# Tuning a helical minibinder against ornithine aminotransferase

The target is ornithine aminotransferase from Clonostachys, and the sequence used may cover just one domain. The site is mostly loop, bordered by strands and a short stretch of helix, and mixes charged side chains with exposed hydrophobic ones.

Target sequence: MGKKEVMDVIGRGEVLSTYGASPPACAAALAALDVLEEEKISERAERLSALLTKTIKTLNPPHLIEHRGGGMYHTLVIDESKPGVTARRAAVLATLRGVLVGNGFNRLRFSPPITITEEDLVKAVGIIVQALKDVETIGDFPGGEFIN

Starting binder, 93 residues: HLSIRENIEQRAPKVYAKAFKEFMRESAGSEDSDEILEAKYTIMLLKKVIKHAKKQLKKTKSKAARAKYRRELKVSKINLKRVKARLAELQAQ

A model of the two together, with the target as the first chain:
């Protein structure tokens, strides 16, 4: 086994005991561990998704038409009718402030990694919401050009 | 660098704020991709710019103003053809 493969698997704490067993017993043990790990990851994704949704509701961001999503894929649909208020400018501003946010048309797309802490998730949503507030008045900035 | 829609919107924000809300009502429930929605909205804006420029050319007498609207009309018609072609490409995917 190569160092890269060992490092990738050791980080999850399951490598060496799994690879040393006889083929039939090892296959059954690997399948059971994979199911348990998938369930823990799924439960974490749902908890983080619920926290994200709660945080959006609590912060009550301006210009928000709709929040869509579940798991680790969330979309904010933005009312772009006010000057300077666009998903693109909000995403660029949030990204300049350290939160990678995608955009397309009037939508923001936020897909945090499953490993994000709850504290960092709340902070990241706060930065996105603040960017939505700020784009109404901030004017021109790098990557978020504004004529008026 | 501003997109075609952003350039139009920022030149007359109050007029085009109404256009955005109109588009959102007409496209409510649509499952079109972000790119298809932006293309459709941009086409809507370009048609409004073209209509406005044609109207202004009928009533404006200033030589400088007429030159401005002729240029706007020419550029907007070129952009309309480009965005319609792009929309057709996106819809064929």
């Amino acid at each position: 086994m190569g160092k890269k493969e060992v490092m990738d698997v050791i980080g999850r704490g399951e490598v060496l005991s799994t690879y040393g067993a006889s083929p039939p017993a090892c296959a059954a043990a690997l399948a059971a561990l994979d199911v348990l790990e998938e369930e823990k990851i799924s439960e974490r994704a749902e908890r983080l998704s619920a926290l994200l949704t709660k945080t959006i509701k609590t912060l009550n961001p301006p210009h928000l038409i709709e929040h869509r999503g579940g798991g680790m894929y969330h979309t904010l649909v933005i009312d772009e009718s006010k000057p300077g208020v666009t998903a693109r400018r909000a995403a660029v501003l949030a990204t300049l402030r350290g939160v990678l946010v995608g955009n397309g048309f009037n939508r923001l797309r936020f897909s945090p990694p499953i490993t994000i802490t709850e504290e960092d998730l709340v902070k990241a949503v706060g930065i996105i919401v603040q960017a939505l507030k700020d784009v109404e008045t901030i004017g021109d900035f790098p990557g978020g050009e504004f004529i008026n | 660098h501003l997109s075609i829609r952003e350039n139009i919107e920022q030149r007359a924000p109050k007029v085009y704020a109404k256009a955005f809300k109109e588009f959102m009502r007409e496209s409510a429930g649509s499952e079109d991709s972000d790119e298809i929605l932006e293309a459709k909205y941009t086409i809507m804006l370009l048609k409004k710019v073209i209509k406005h420029a044609k109207k202004q050319l009928k009533k404006t007498k200033s030589k400088a103003a007429r030159a401005k609207y002729r240029r706007e009309l020419k550029v907007s018609k070129i952009n309309l053809k480009r965005v319609k072609a792009r929309l057709a490409e996106l819809q064929a995917q």

All structures and changes in binding described here come from computational prediction, not from laboratory measurement. Substitutions are always in the binder, and each design is compared with the parent sequence, the leading one at that point.

## 1. E38F

Binder E38, in helix 3, rests against target F105. Replacing it with phenylalanine is computed to be strongly unfavorable. No reliable binding mode emerges, so the contacts cannot say why, although pairing aromatic rings sounds reasonable.

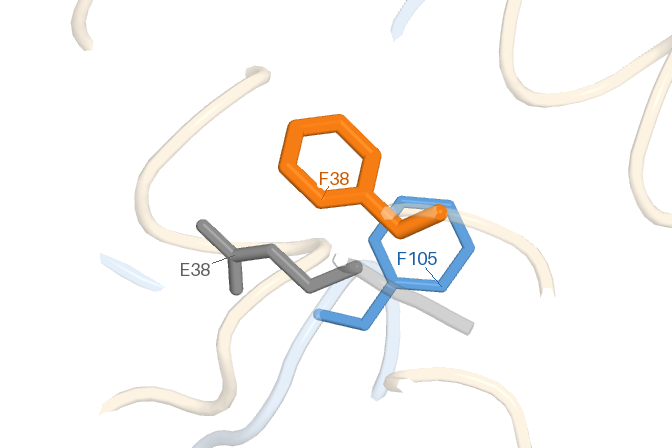
E38F is superposed on the parent's pose beside target F105, with the old side chain gray, the new one orange and the target blue. Here and below, any dashes link polar atoms that lie close in one sampled model; the text counts only contacts that most of the models share.

## 2. F20Y + L37Q

Binder F20, in helix 2, lies across target D79, E80, S81 and N106, while L37 in helix 3 touches target F105. Predicted affinity falls sharply, and the binder cannot be placed with confidence. Both substitutions add polarity to hydrophobic contacts, which may make burial costly.

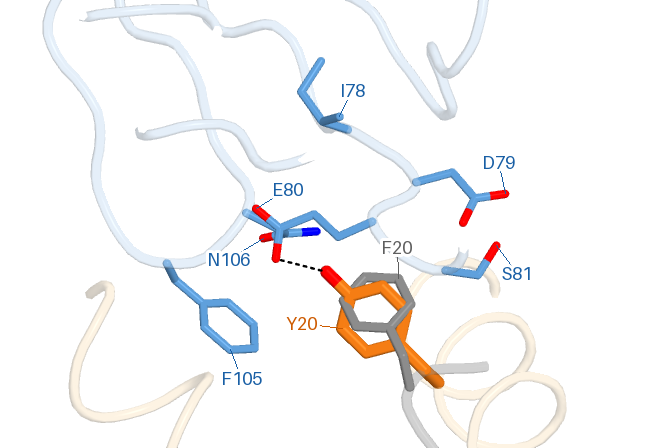
F20Y is shown with target I78 to S81, F105 and N106.

## 3. Q10Y + F20Y

Here F20Y accompanies a substitution in helix 1, where Q10 touches target F146 and hydrogen-bonds to the I147 backbone and, through its own backbone, to N148. The pair is predicted to be very harmful, again leaving the pose uncertain. Suspicion falls on the shared F20Y, but it is never tested alone.

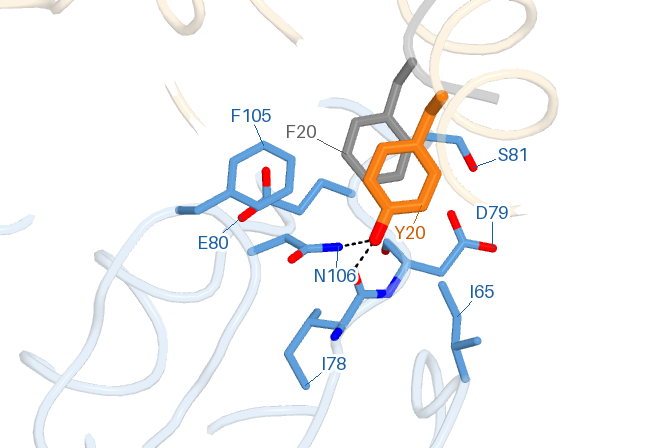
F20Y appears among target I65, I78 to S81, F105 and N106.

## 4. A12F + Y41F

Binder A12 sits in a loop without lasting target contact, and Y41 in helix 3 leans on target F105. With phenylalanine at both positions, predicted affinity rises substantially, and this becomes the parent sequence.

F41 keeps the F105 contact, while F12 still has no steady partner. Elsewhere, binder R5 and Q10 gain hydrogen bonds to the backbones of target F105 and E145 respectively, and E9 meets target P83, though helix 2 gives up some packing. Removing the hydroxyl may suit the hydrophobic patch, or F12 may adjust the binder's fold; their shares cannot be separated.

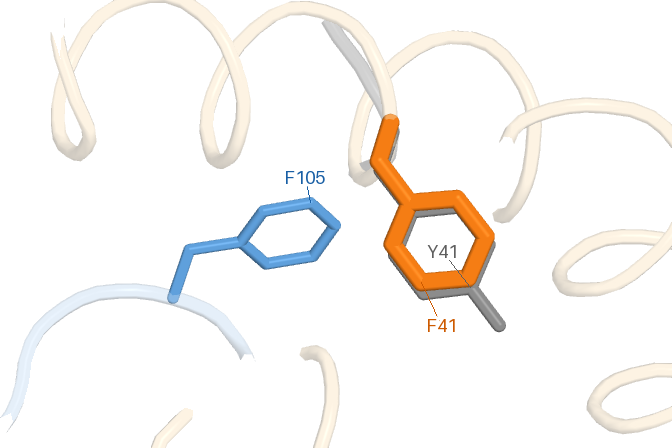
Y41F is shown next to target F105.

## 5. F20G

In the new parent, F20 covers target D79, E80 and N106. Reducing it to glycine is computed to be highly unfavorable. G20 makes no lasting contact, the binder shifts, and R5 loses its salt bridge to target E80. The ring probably helps seat helix 2, and glycine may also weaken that helix.

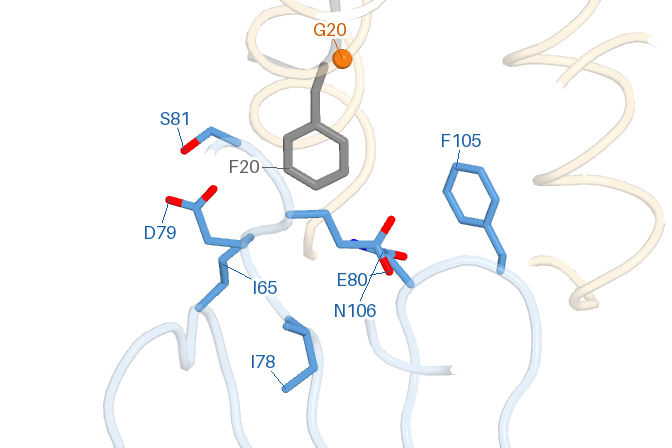
F20G is drawn with target I65, I78 to S81, F105 and N106.

## 6. R5P

R5, early in helix 1, forms a salt bridge with target E80 and both touches F105 and hydrogen-bonds to its backbone. Proline here is predicted to be harmless, but brings no clear gain and is not kept.

P5 has no steady contact, and the pose shifts. Target R88 trades binder E6 for a salt bridge with E9 and a hydrogen bond with Q10, which plausibly offsets the losses.

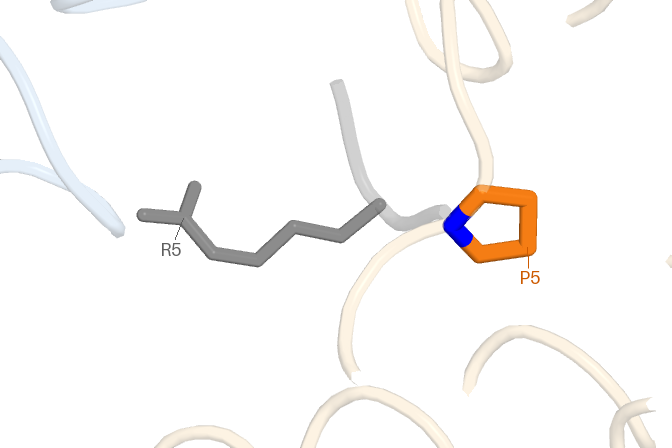
R5P is shown with the parent superposed on the variant's pose, and no target residue near enough to draw.

## 7. E6Y

Binder E6 in helix 1 hydrogen-bonds to target T86 and pairs with the charge of R88. Predicted affinity falls steeply with tyrosine. The ring still touches both residues but makes neither polar interaction, suggesting that this spot needs the carboxylate more than bulk.

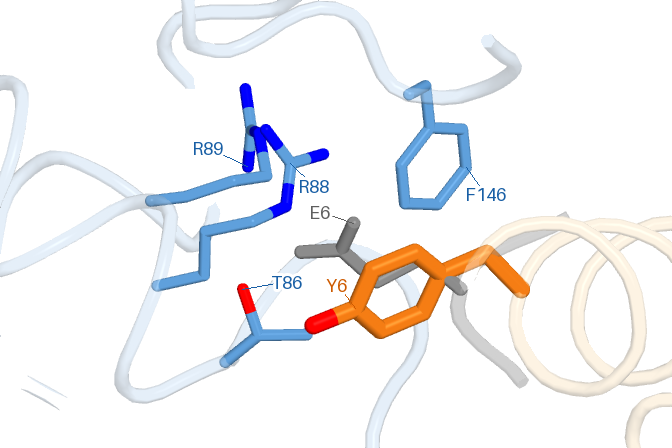
E6Y is shown with target T86, R88, R89 and F146.

## 8. E9D + D34T

E9 in helix 1 touches target P83, while D34 in helix 3 sits against target G104 and forms salt bridges with R107 and R109. Together the substitutions are computed to be very unfavorable.

The binder adopts a different pose, with D9 disengaged and T34 against target A91, V92 and T95, hydrogen-bonded to the V101 backbone. Losing the charge that faces the arginines may release helix 3, though the shorter D9 could contribute.

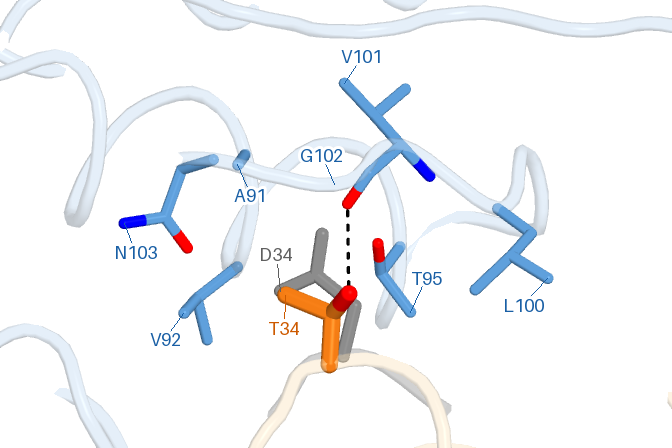
D34T is shown near target A91, V92, T95 and V101, with the parent superposed on the variant's pose.

## 9. Q10F

The parent's Q10 hydrogen-bonds to the backbone of target E145 and I147 and lies against F146. Phenylalanine is predicted to be harmful. It contacts only I147, and that hydrophobic packing apparently does not repay the loss of the amide's hydrogen bonds.

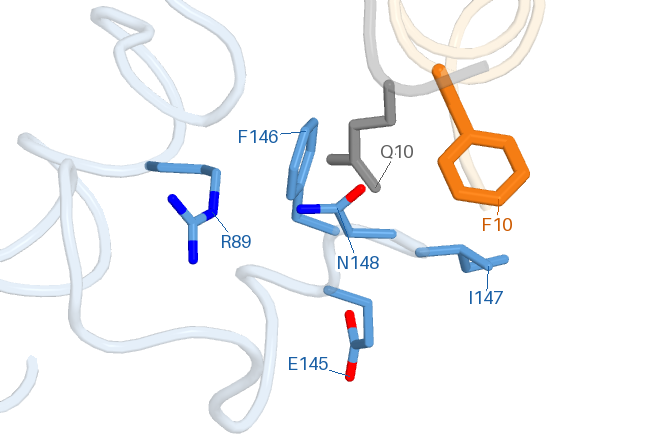
Q10F appears beside target R89 and E145 to N148.

## 10. L2F

L2, in the binder's N-terminal loop, nestles against target E145 and I147. With phenylalanine, predicted affinity falls. F2 keeps E145 but loses I147, so the branched leucine may fit this surface better than a flat ring.

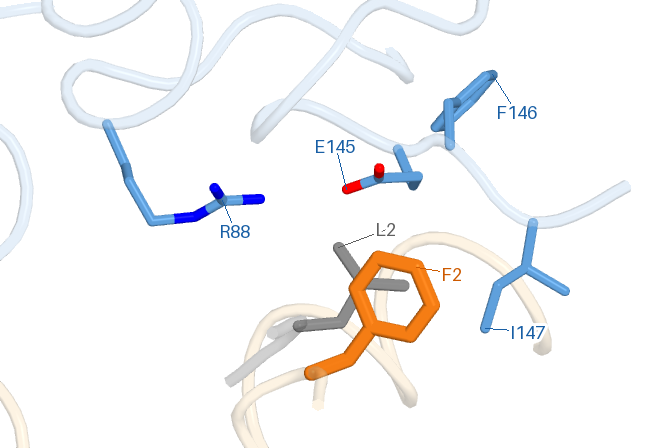
L2F is drawn with target R88, E145, F146 and I147.

## 11. Q10N + Y16P

This design shortens Q10, which bonds to the target's C-terminal backbone, and replaces Y16 in helix 2, which touches and hydrogen-bonds to target E80. The result is computed to be strongly unfavorable, with no dependable pose. Proline may distort the helix and asparagine may not reach its partners, but neither effect is isolated.

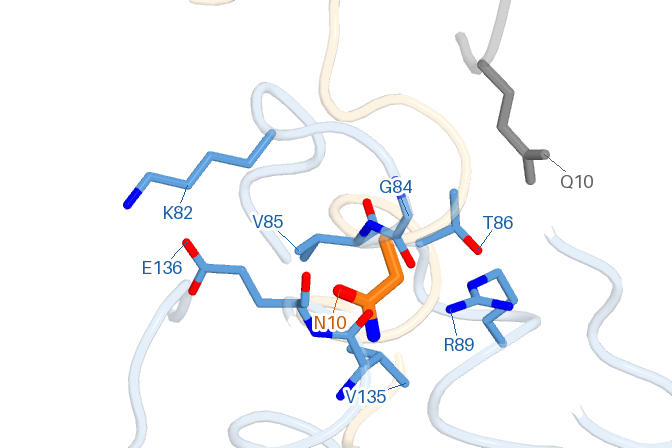
Q10N is superposed on the parent's pose, with target residues including K82, G84, V85, T86 and R89.

## 12. E9Q

Binder E9, whose only steady contact is target P83, becomes its neutral amide. Predicted affinity rises, and E9Q joins A12F and Y41F in the parent sequence.

Q9 retains P83 and hydrogen-bonds to the backbone of target E80, K82, G84 and V85. The backbone of binder H1 also gains a bond to target R88. The likely reason is that glutamine can donate hydrogen bonds to the loop's carbonyls, which a charged glutamate cannot.

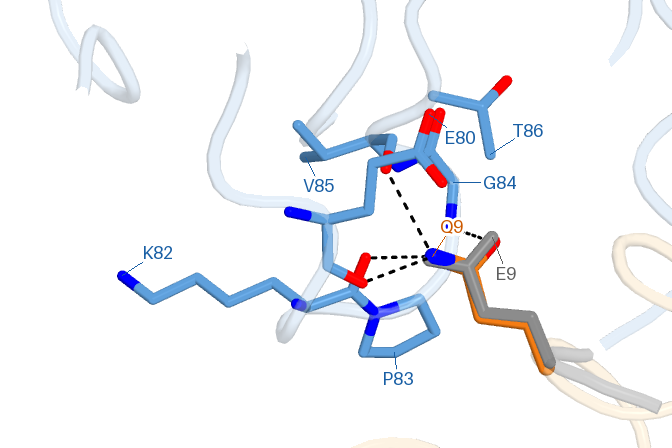
E9Q is shown with target E80 and K82 to T86.

## 13. R5N + E6P

Binder R5 engages target E80 and F105, and its neighbor E6 holds target T86 and R88. Changing both is predicted to be severely harmful. N5 has no lasting contact, and P6 only grazes target F146 and I147. Since an earlier parent tolerates R5P but not E6Y, losing E6 is the likelier cause, though this pair cannot prove it.

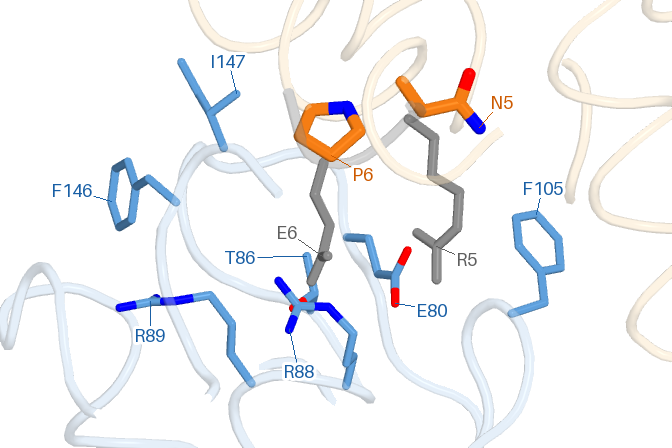
R5N + E6P is shown with target E80, T86, R88, R89, F105, F146 and I147.

## 14. F23L + F41L

F23 in helix 2 and F41 in helix 3 both press against target F105. Leucine at both positions is computed to be unfavorable. Each still reaches F105, but binder H1, R5 and E6 lose hydrogen bonds to the target. Smaller side chains may seat the binder differently, with either substitution responsible, or both.

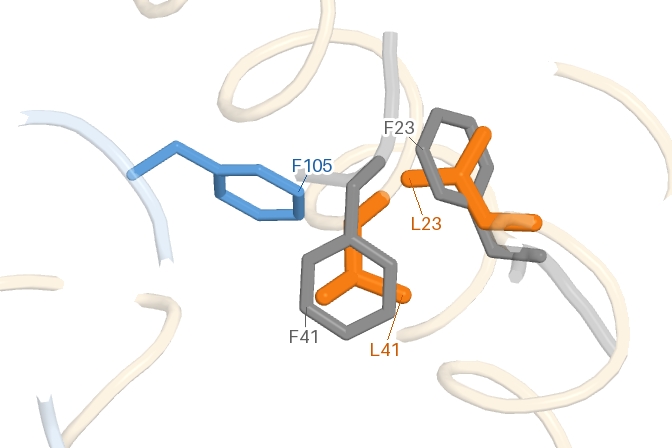
F23L + F41L is drawn around target F105.

## 15. F23Y

This substitution adds a hydroxyl to F23, the helix 2 ring touching target F105. Predicted affinity falls. Y23 preserves that contact, yet the same hydrogen bonds from binder H1, R5 and E6 disappear. Accommodating the hydroxyl may nudge the binder, although the local contacts do not explain the loss.

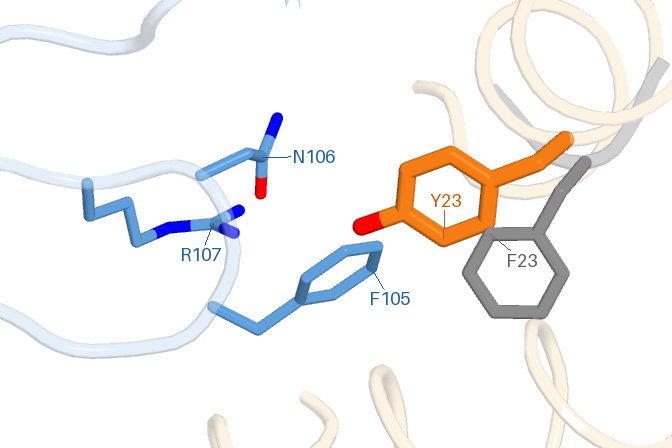
F23Y appears with target F105, N106 and R107.

## 16. A17V + D34E

A17 in helix 2 touches target S81, and D34 bridges target R107 and R109 beside G104. Enlarging both is predicted to be very harmful.

V17 still meets S81. E34 keeps the R109 salt bridge and touches G104 and R107, but its salt bridge to R107 is gone. The longer acid may fit the arginines poorly, and valine, which is less suited to helices, may add to the cost.

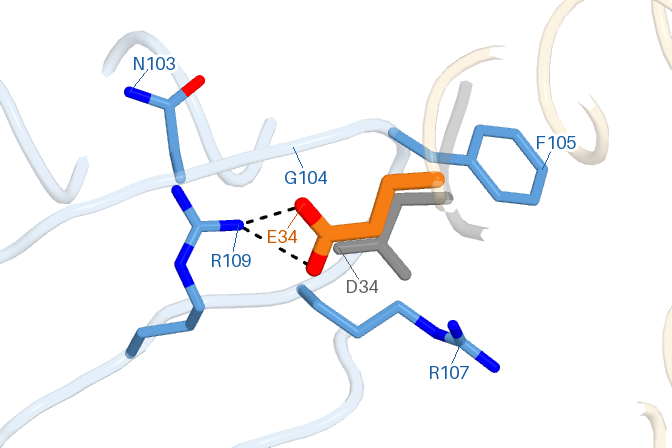
D34E is shown with target N103, G104, F105, R107 and R109.

## What this target wants from a binder

The best overall is design 12, carrying E9Q + A12F + Y41F. Its interface is modelled with confidence, and its predicted binding is far better than that of the starting binder.

Final sequence: HLSIRENIQQRFPKVYAKAFKEFMRESAGSEDSDEILEAKFTIMLLKKVIKHAKKQLKKTKSKAARAKYRRELKVSKINLKRVKARLAELQAQ

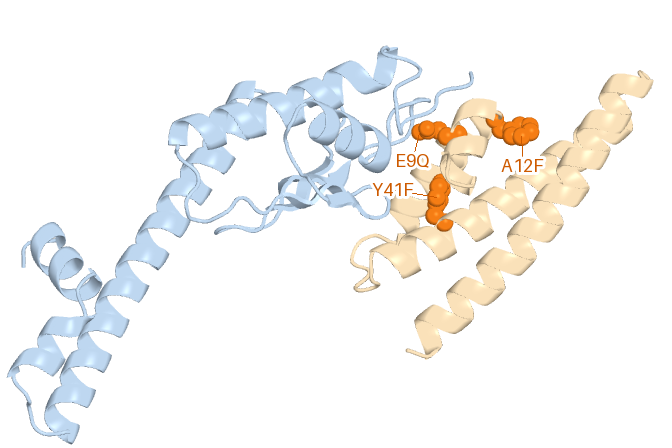
The final complex is shown with the target pale blue, the binder pale orange and the side chains of E9Q + A12F + Y41F as orange spheres.

The predictions favor a hydrophobic cradle around target F105, built from binder F23, L37 and F41 with E38 alongside, and the F20 ring over target D79, E80 and N106. Phenylalanine is the favored choice at 20, 23 and 41, although the gain with F41 is seen only together with F12.

Around that core, they favor closely matched polar groups. Glutamines at binder positions 9 and 10 bond to the target's exposed loop backbone, glutamate at 6 faces target T86 and R88, and aspartate at 34 pairs with target R107 and R109. Leucine suits position 2, while R5 appears replaceable when other contacts compensate.

They argue against aromatic rings at binder positions 2, 6, 10 and 38, a hydroxyl on F23, and removing the F20 side chain. Changing D34, adding polarity at 20 or 37, and placing proline at 6 or 16 also look risky, though that evidence comes only from paired substitutions.